# An antibody Fv against a Knr4/Smi1-like domain protein

The target is a Knr4/Smi1-like domain-containing protein. Its site is a largely acidic surface of helices and loops, with some exposed hydrophobic side chains.

Target sequence: MEDVIEKLRELNEPVPVPLELPEEELLVEIEEELLIGIPAEFREFLLLVSDVVYGRLEPVTVTDPHSHTYLPEVAATAWDLGVPRELIPLCEDDGSYYCVAEDGEVVLWADGDLTDESWDSVWVWARDVWLES

Starting heavy-chain and light-chain variable domains: VH: QVQLQESGPGLVKPSETLSLTCTVSGGSTTGSIILYTWIRQSPGKGLEWIGHIVNDGRIGYNPSLKSRLTISIDTSKTQFSLKLSSVTAADTAIYYCVRLIGSTFEEIWGQGTMVTVSS VL: DIQMTQSPSSLSASVGDRVTITCQASQDVRFFLNWYQQKPGKAPKLLIYDASRLQTGVPSRFSGSGSGTDFTFTISSLQPEDIATYFCQHLTIKLSAFGGGTKVEIK

Computed backbone of the complex, before any changes:
Amino acid sequence: MEDVIEKLRELNEPVPVPLELPEEELLVEIEEELLIGIPAEFREFLLLVSDVVYGRLEPVTVTDPHSHTYLPEVAATAWDLGVPRELIPLCEDDGSYYCVAEDGEVVLWADGDLTDESWDSVWVWARDVWLES
Amino acid sequence: QVQLQESGPGLVKPSETLSLTCTVSGGSTTGSIILYTWIRQSPGKGLEWIGHIVNDGRIGYNPSLKSRLTISIDTSKTQFSLKLSSVTAADTAIYYCVRLIGSTFEEIWGQGTMVTVSS
Amino acid sequence: DIQMTQSPSSLSASVGDRVTITCQASQDVRFFLNWYQQKPGKAPKLLIYDASRLQTGVPSRFSGSGSGTDFTFTISSLQPEDIATYFCQHLTIKLSAFGGGTKVEIK
């Protein structure tokens, strides 16, 4: 986990309007609207690295309601397409969705169904997918 | 197999406290957010949300009723209750209890209980 | 505080007709809008949640759409068993509100 965080901080790309990290209270507000608890490791991911811009993938963010990465909006789109309600989107990728399950596992939804691909946590996903993007 | 059943007096005098209990049978509960809700419906009228309590103790109350309203839940989550003080004829309604699991939107309603406020 | 304004308050239609009911929120509720059916003498039944998602077992002739403040509920081909009152609802941890209801009858 710490190695992934350090790598993401080092690789963070400069942008004209930098993203911001949320505080805990904002995550509570999102949970209260969605009626779903954010799994512990996903909460840590949002608190520590959701301001990072890197590579091709753009994981969800929580600080700008007008962003195309805004978690409630990404979730609305994913669920409307058929992603199960209990899965919280982590990252959209060309019409597919990486999602976080209640137990913290990351799964891939593509072509209208869940695939066999999975990662034990958001940190494993960040190491093996995001950083390799 | 989850069932909800409202219980309490069907007749309450004006100015007294309306008190209802919802019994939840068939167990609980996976899911991080579960809402235990009271809703009422006056004869011939629409639905009115009274309030709810979350399985973690957070509470939401209808602002128009908040000053007279208490909702609570027991530690085993097998009963939750409604107390509405200083009732008037306007509080005459069918009262429903409801449980919602937020992650799946599985929602179970009780059958409803009629409460009449009359001398 | 949030108000849900539902229209029309009642309607009559023939079997096979397309029926449309609208719901307007007094502030932005994004997609957090549900639709219920209530038949006389019975508790309400959840048909649609998150604006457009059909509950398990609900016939595909029912649909919902919209986001923000303006929402639409549609019955594509009205059936006799669809005679009921329909309600919209906004729901969060902190608060909920129902629309005033729409009574649907057969001509």
């Amino acid at each position: 986990m710490e190695d992934v965080i350090e790598k993401l901080r080092e690789l963070n790309e400069p942008v004209p309007v930098p993203l911001e990290l949320p505080e805990e209270e904002l995550l509570v507000e999102i949970e209260e609207e969605l009626l779903i608890g954010i799994p512990a490791e996903f909460r840590e991911f949002l608190l520590l690295v959701s301001d990072v811009v890197y590579g091709r993938l753009e994981p969800v963010t929580v600080t700008d309601p007008h962003s195309h990465t805004y978690l409630p909006e990404v979730a609305a789109t994913a669920w409307d397409l058929g992603v199960p309600r209990e899965l919280i989107p982590l990252c959209e990728d060309d019409g597919s969705y990486y999602c976080v399950a209640e137990d913290g596992e990351v799964v891939l939804w593509a072509d209208g169904d869940l695939t066999d691909e999975s990662w034990d946590s958001v940190w494993v996903w960040a190491r093996d997918v995001w950083l390799e993007s | 197999q989850v069932q909800l059943q409202e219980s309490g007096p069907g007749l309450v005098k004006p100015s007294e406290t309306l008190s209802l209990t919802c019994t939840v049978s068939g167990g609980s509960t996976t899911g991080s957010i579960i809402l235990y809700t009271w809703i009422r419906q006056s004869p011939g009228k629409g639905l009115e949300w009274i309030g709810h309590i979350v399985n973690d103790g957070r509470i939401g109350y209808n602002p128009s009723l908040k000053s007279r309203l208490t909702i609570s839940i027991d530690t085993s989550k097998t009963q939750f209750s409604l107390k509405l003080s200083s009732v008037t004829a306007a509080d005459t309604a069918i009262y429903y209890c409801v449980r919602l699991i937020g992650s799946t939107f599985e929602e179970i309603w009780g059958q409803g209980t009629m409460v009449t406020v009359s001398s | 505080d949030i108000q849900m304004t539902q229209s029309p308050s009642s309607l009559s239609a023939s079997v096979g007709d397309r029926v449309t009911i609208t719901c307007q929120a007094s502030q932005d509720v994004r997609f957090f809008l549900n639709w219920y059916q209530q038949k006389p003498g019975k508790a309400p039944k959840l048909l649609i949640y998150d604006a457009s998602r059909l509950q398990t077992g609900v016939p595909s002739r029912f649909s919902g759409s919209g986001s923000g403040t303006d929402f639409t509920f549609t019955i594509s081909s009205l059936q006799p068993e669809d005679i009921a009152t329909y309600f919209c609802q906004h729901l969060t941890i902190k608060l909920s509100a129902f629309g005033g209801g729409t009574k649907v009858e057969i001509k």

The site includes a helical stretch from E31 to L34, the loop from L35 to G37, a helical face bearing E73, A76, W79 and D80, and loop residues R85, E86 and E102. Numbering is sequential along each chain, not by an antibody scheme. All structures and binding changes here come from computation, not measurement. Each design is compared with the parent sequence, the best one so far.

## The surface around target E32 and L35

Binding with light-chain L91F/I93W is predicted to worsen sharply. Both aromatics still pack on target L35, and W93 also reaches E31, but the backbone hydrogen bond from position 93 to target E32 disappears. The extra bulk may push CDR-L3 out of register.

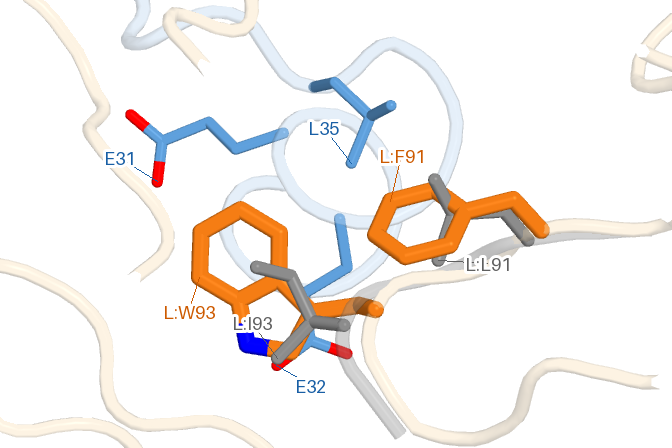
Light-chain L91F/I93W beside target E31, E32 and L35, with old side chains gray, new ones orange and target residues blue. These views use one predicted model apiece and draw its polar contacts as dashes; only those that persist from model to model count as bonds in the text.

With heavy-chain G31S and light-chain K94S, binding is expected to fall far below that of the parent sequence. S31 hydrogen-bonds to target E102, which glycine only grazed, while S94 gives up lysine's salt bridge to target E32 and makes no lasting contact. Leaving E32 uncovered is a plausible cost, though the mutations are not separated.

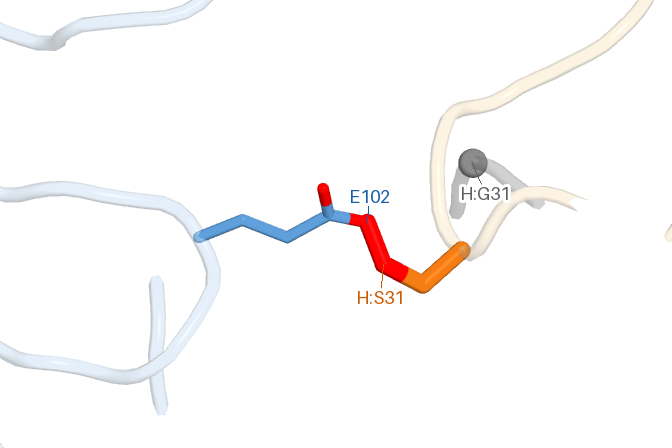
Heavy-chain G31S with target E102.

## CDR-H3 and CDR-L1

The predicted effect of heavy-chain G102R with light-chain F32I is strongly negative. In the parent sequence, G102 lies close to target L35, I36 and R85, and F32 packs on target E33 and L34. The design yields no reliable pose, so any explanation is tentative, but arginine would bring bulk and like charge near R85.

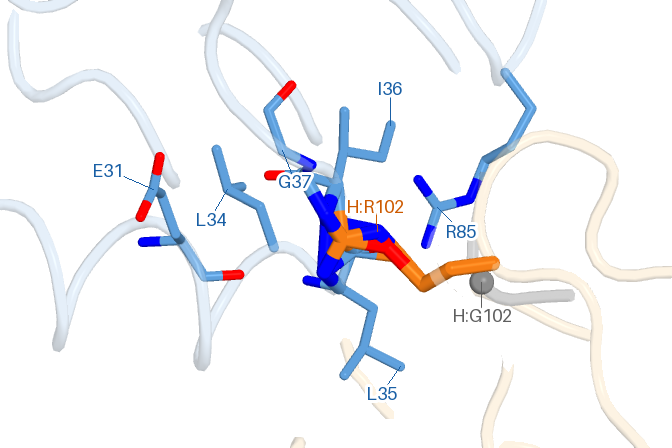
Heavy-chain G102R among target L34, L35, I36 and R85.

Light-chain R30E/F31R appears detrimental to predicted binding. E30 turns a salt bridge with target E33 into a like-charge approach. R31 pairs with target E73 and D80 and keeps contact with A76, but lacks phenylalanine's packing on W79. The new ion pairs apparently do not repay these losses.

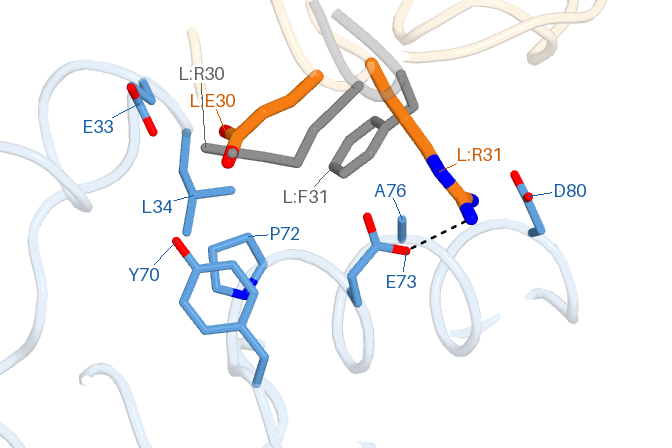
Light-chain R30E/F31R with target E33, E73, A76 and D80.

Modeling suggests that, with heavy-chain T104G/F105V, the antibody loses much of its affinity. T104 only brushes target E86 in the parent sequence, whereas F105 packs on target L35 and R85. No dependable pose emerges. Valine may be too short to span those residues, and glycine may loosen the loop.

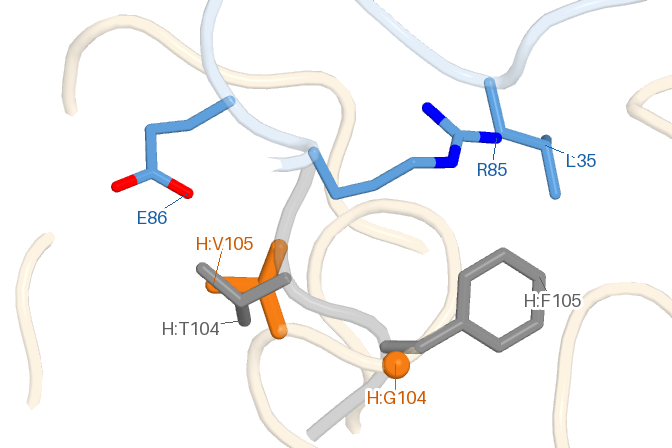
Heavy-chain T104G/F105V with target L35, R85 and E86.

## The light-chain loops at target E33 and W79

Binding with light-chain F32N/K94L is predicted to improve. N32 makes only glancing contact with target E33, yet light-chain F31 now packs on target L34, previously covered by F32, and light-chain R30 gains a salt bridge to target E73. L94 packs on target E32 in place of the salt bridge, suggesting that covering this glutamate can serve without pairing its charge. Both mutations enter the parent sequence.

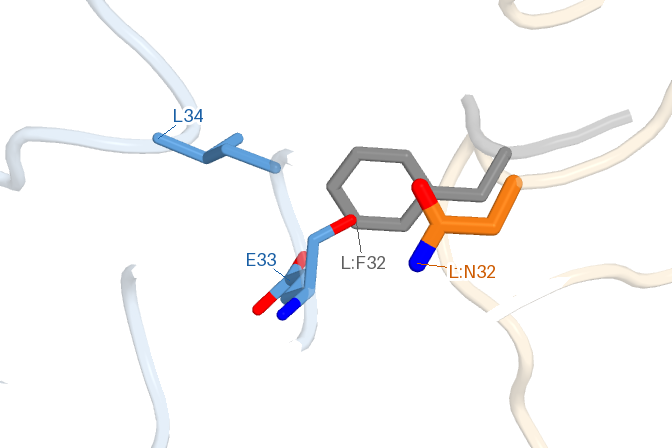
Light-chain F32N with target E33 and L34.

With heavy-chain G31S and light-chain R53N, binding is expected to increase over the parent sequence. N53 keeps the hydrogen bond to the backbone of target W79 but drops arginine's packing there, and S31 merely skims target E102. These contacts do not explain the gain. Both mutations are carried forward, and the return of G31S suggests it was not the main problem when paired with light-chain K94S.

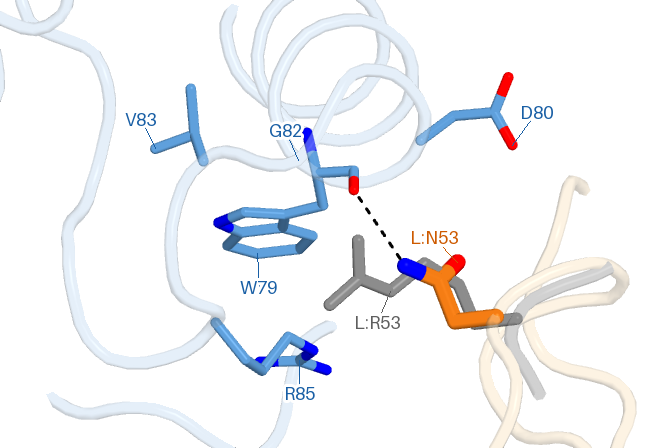
Light-chain R53N with target W79, D80 and R85.

## CDR-H3 and CDR-L3

The predicted effect of heavy-chain S103N with light-chain T92R is negative. N103 keeps the backbone hydrogen bonds to target L35 and E86 and adds a bond to the G37 backbone, but stops packing on E86. R92 finds no stable partner where threonine lightly touched target E32 and L35. Neighboring light-chain I93 loses its backbone bond to E32, and L94 its packing there, hinting at a displaced CDR-L3.

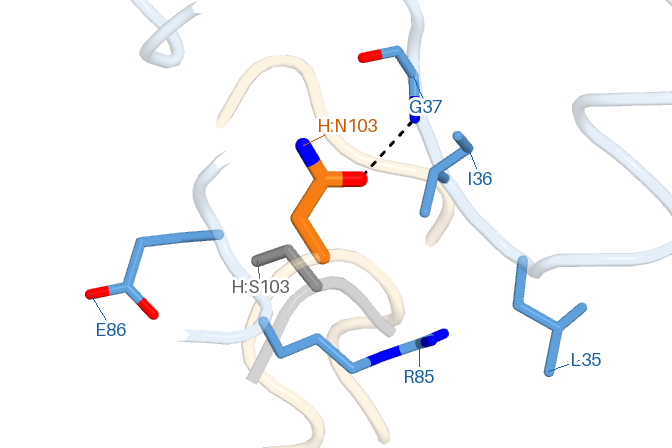
Heavy-chain S103N with target L35, I36, G37 and E86.

Heavy-chain F105D with light-chain L94Y appears highly detrimental to predicted binding. Aspartate could in principle pair with target R85, but it hardly reaches it and abandons target L35. Y94 likewise retains little of leucine's contact with target E32. Light-chain F31 and N53 also lose their contacts with target W79, so the disturbance extends beyond the mutated positions.

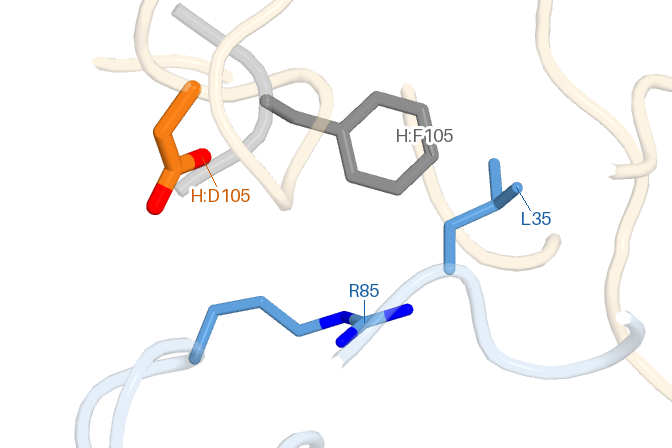
Heavy-chain F105D with target L35 and R85.

## The light chain around target R85

Modeling suggests that light-chain D50G/L94F costs the antibody a great deal of affinity. G50 removes the salt bridge to target R85, while F94 still packs on target E32. Light-chain F31 also comes away from target L34 and W79. The lost ion pair may matter, but the aromatic at 94 could share the blame.

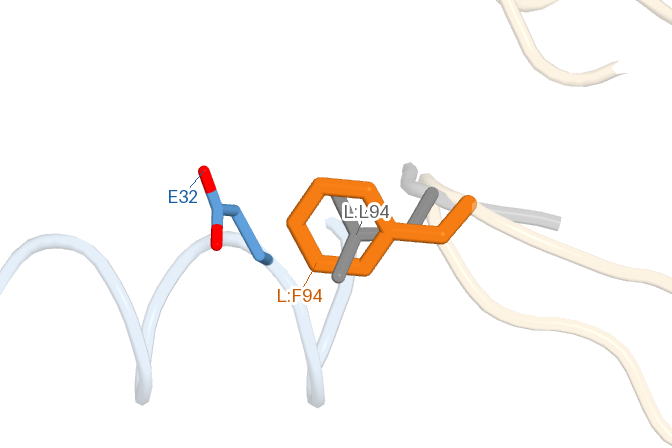
Light-chain L94F with target E32.

Binding with light-chain R30I/D50E is predicted to worsen greatly, and no convincing pose is found. Isoleucine cannot replace the salt bridges from R30 to target E33 and E73. Glutamate keeps the charge that D50 offers target R85, though its extra length may fit poorly.

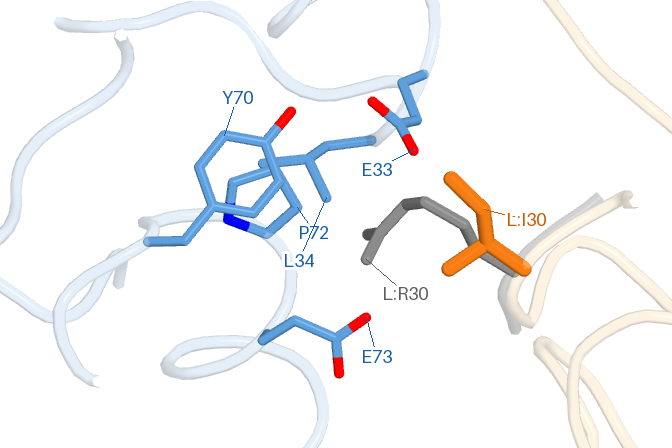
Light-chain R30I with target E33 and E73.

With heavy-chain G102A and light-chain N53R, binding is expected to drop well below that of the parent sequence. The restored arginine packs on target W79 and adds a bond to the backbone of V83. A102 makes only marginal contact, as glycine did, but heavy-chain S103 stops packing on target I36 and heavy-chain F105 on target R85. Even a methyl group at 102 may disturb CDR-H3, consistent with the earlier G102R design.

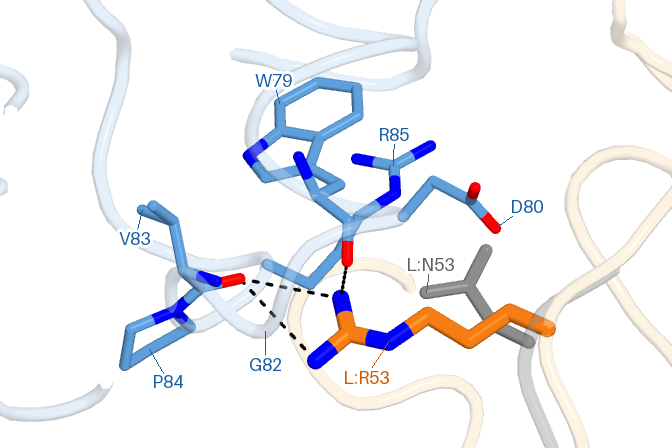
Light-chain N53R with target W79, V83 and R85.

## The loops flanking target L34 and L35

The predicted effect of light-chain F31L/T92Y is strongly negative. Leucine reaches only target A76, whereas phenylalanine also spans L34 and W79. Y92 makes no steady contact, and light-chain I93's backbone bond and L94's packing at target E32 vanish, as they did with T92R.

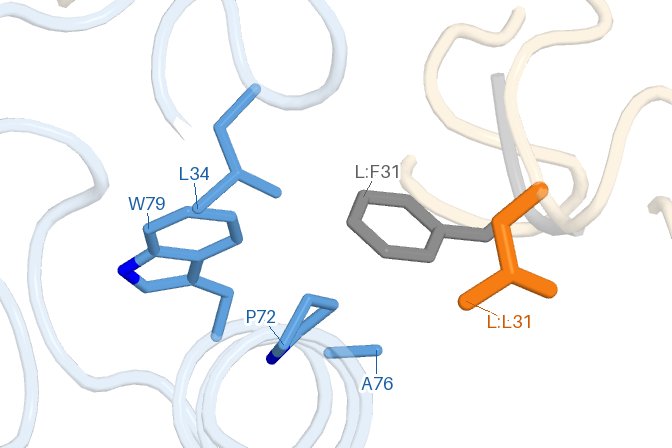
Light-chain F31L with target L34, A76 and W79.

Heavy-chain I33V with light-chain T92M appears detrimental to predicted binding. V33 preserves the packing on target L35 and I36, while M92 only grazes L35. The same CDR-L3 contacts with target E32 are lost again. This recurrence with arginine, tyrosine and methionine suggests that the small threonine helps hold the loop in place.

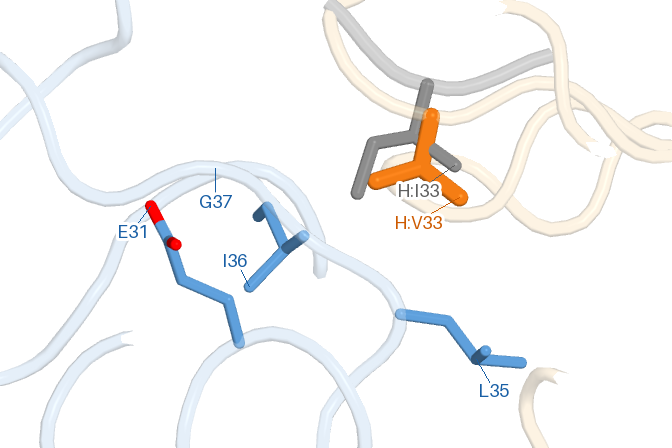
Heavy-chain I33V with target L35 and I36.

## The contacts at target E33 and E86

Modeling suggests that, with heavy-chain G60N and light-chain N32T, the antibody gains affinity. Heavy-chain position 60 has no steady target contact before or after. T32 packs on target E33, whose backbone N32 hydrogen-bonds in the current parent sequence, and heavy-chain G102 gains a backbone bond to target R85. Threonine may fit more snugly, though an indirect contribution from N60 is possible. Both mutations join the parent sequence.

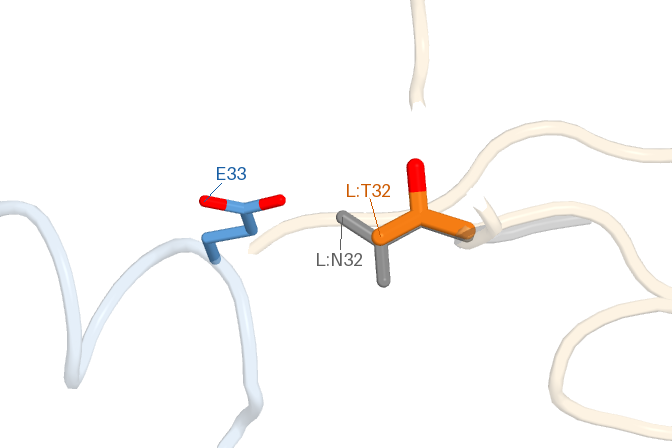
Light-chain N32T with target E33.

Binding with heavy-chain T104Q and light-chain L94F is predicted to worsen substantially. T104 packs on target E86 in this parent sequence, and glutamine only brushes R85 and E86. F94 still covers target E32, but light-chain I93 loses its backbone bond there. Every design with an aromatic at 94 fares poorly, although each carries another mutation.

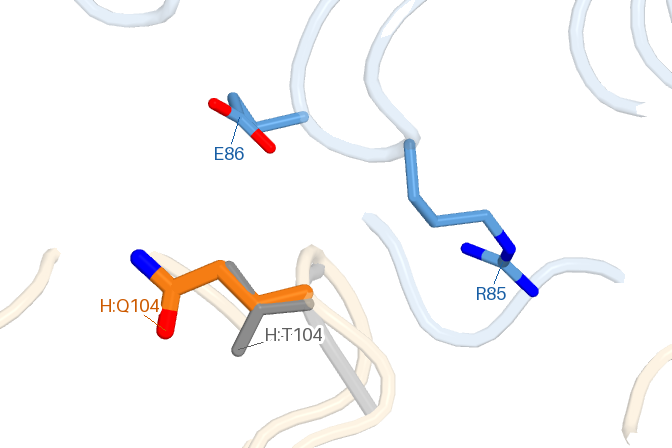
Heavy-chain T104Q with target R85 and E86.

## The interface as a whole

The best design carries heavy-chain G31S/G60N and light-chain F32T/R53N/K94L. It is predicted to bind far better than the start, with a confidently modeled interface.

Final sequences: VH: QVQLQESGPGLVKPSETLSLTCTVSGGSTTSSIILYTWIRQSPGKGLEWIGHIVNDGRINYNPSLKSRLTISIDTSKTQFSLKLSSVTAADTAIYYCVRLIGSTFEEIWGQGTMVTVSS VL: DIQMTQSPSSLSASVGDRVTITCQASQDVRFTLNWYQQKPGKAPKLLIYDASNLQTGVPSRFSGSGSGTDFTFTISSLQPEDIATYFCQHLTILLSAFGGGTKVEIK

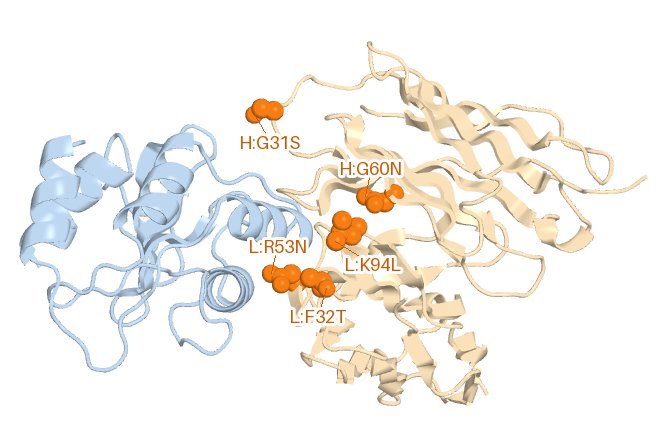
The whole final complex, with the target pale blue, the antibody pale orange and side chains that differ from the start as orange spheres.

Because the mutations come in pairs, preferences at single positions remain inferences. The predictions favor hydrophobic cover of target L35 by heavy-chain I33 and F105 and light-chain L91 and I93, and an aromatic at light-chain 31 spanning target L34, A76 and W79. Around this core, they favor arginine at light-chain 30 for target E33 and aspartate at light-chain 50 for target R85. Target E32 is met by a salt bridge from heavy-chain R58, the backbone of light-chain I93 and packing from light-chain L94.

Compact residues are favored elsewhere: glycine, serine and threonine at heavy-chain 102 to 104, threonine at light-chain 32 and 92, and asparagine at light-chain 53. The predictions argue against added bulk in CDR-L3 or at heavy-chain 102, against replacing the phenylalanines at heavy-chain 105 and light-chain 31, and against an acid facing target E33. Although the site is acidic, no design that introduces an arginine is predicted to bind better.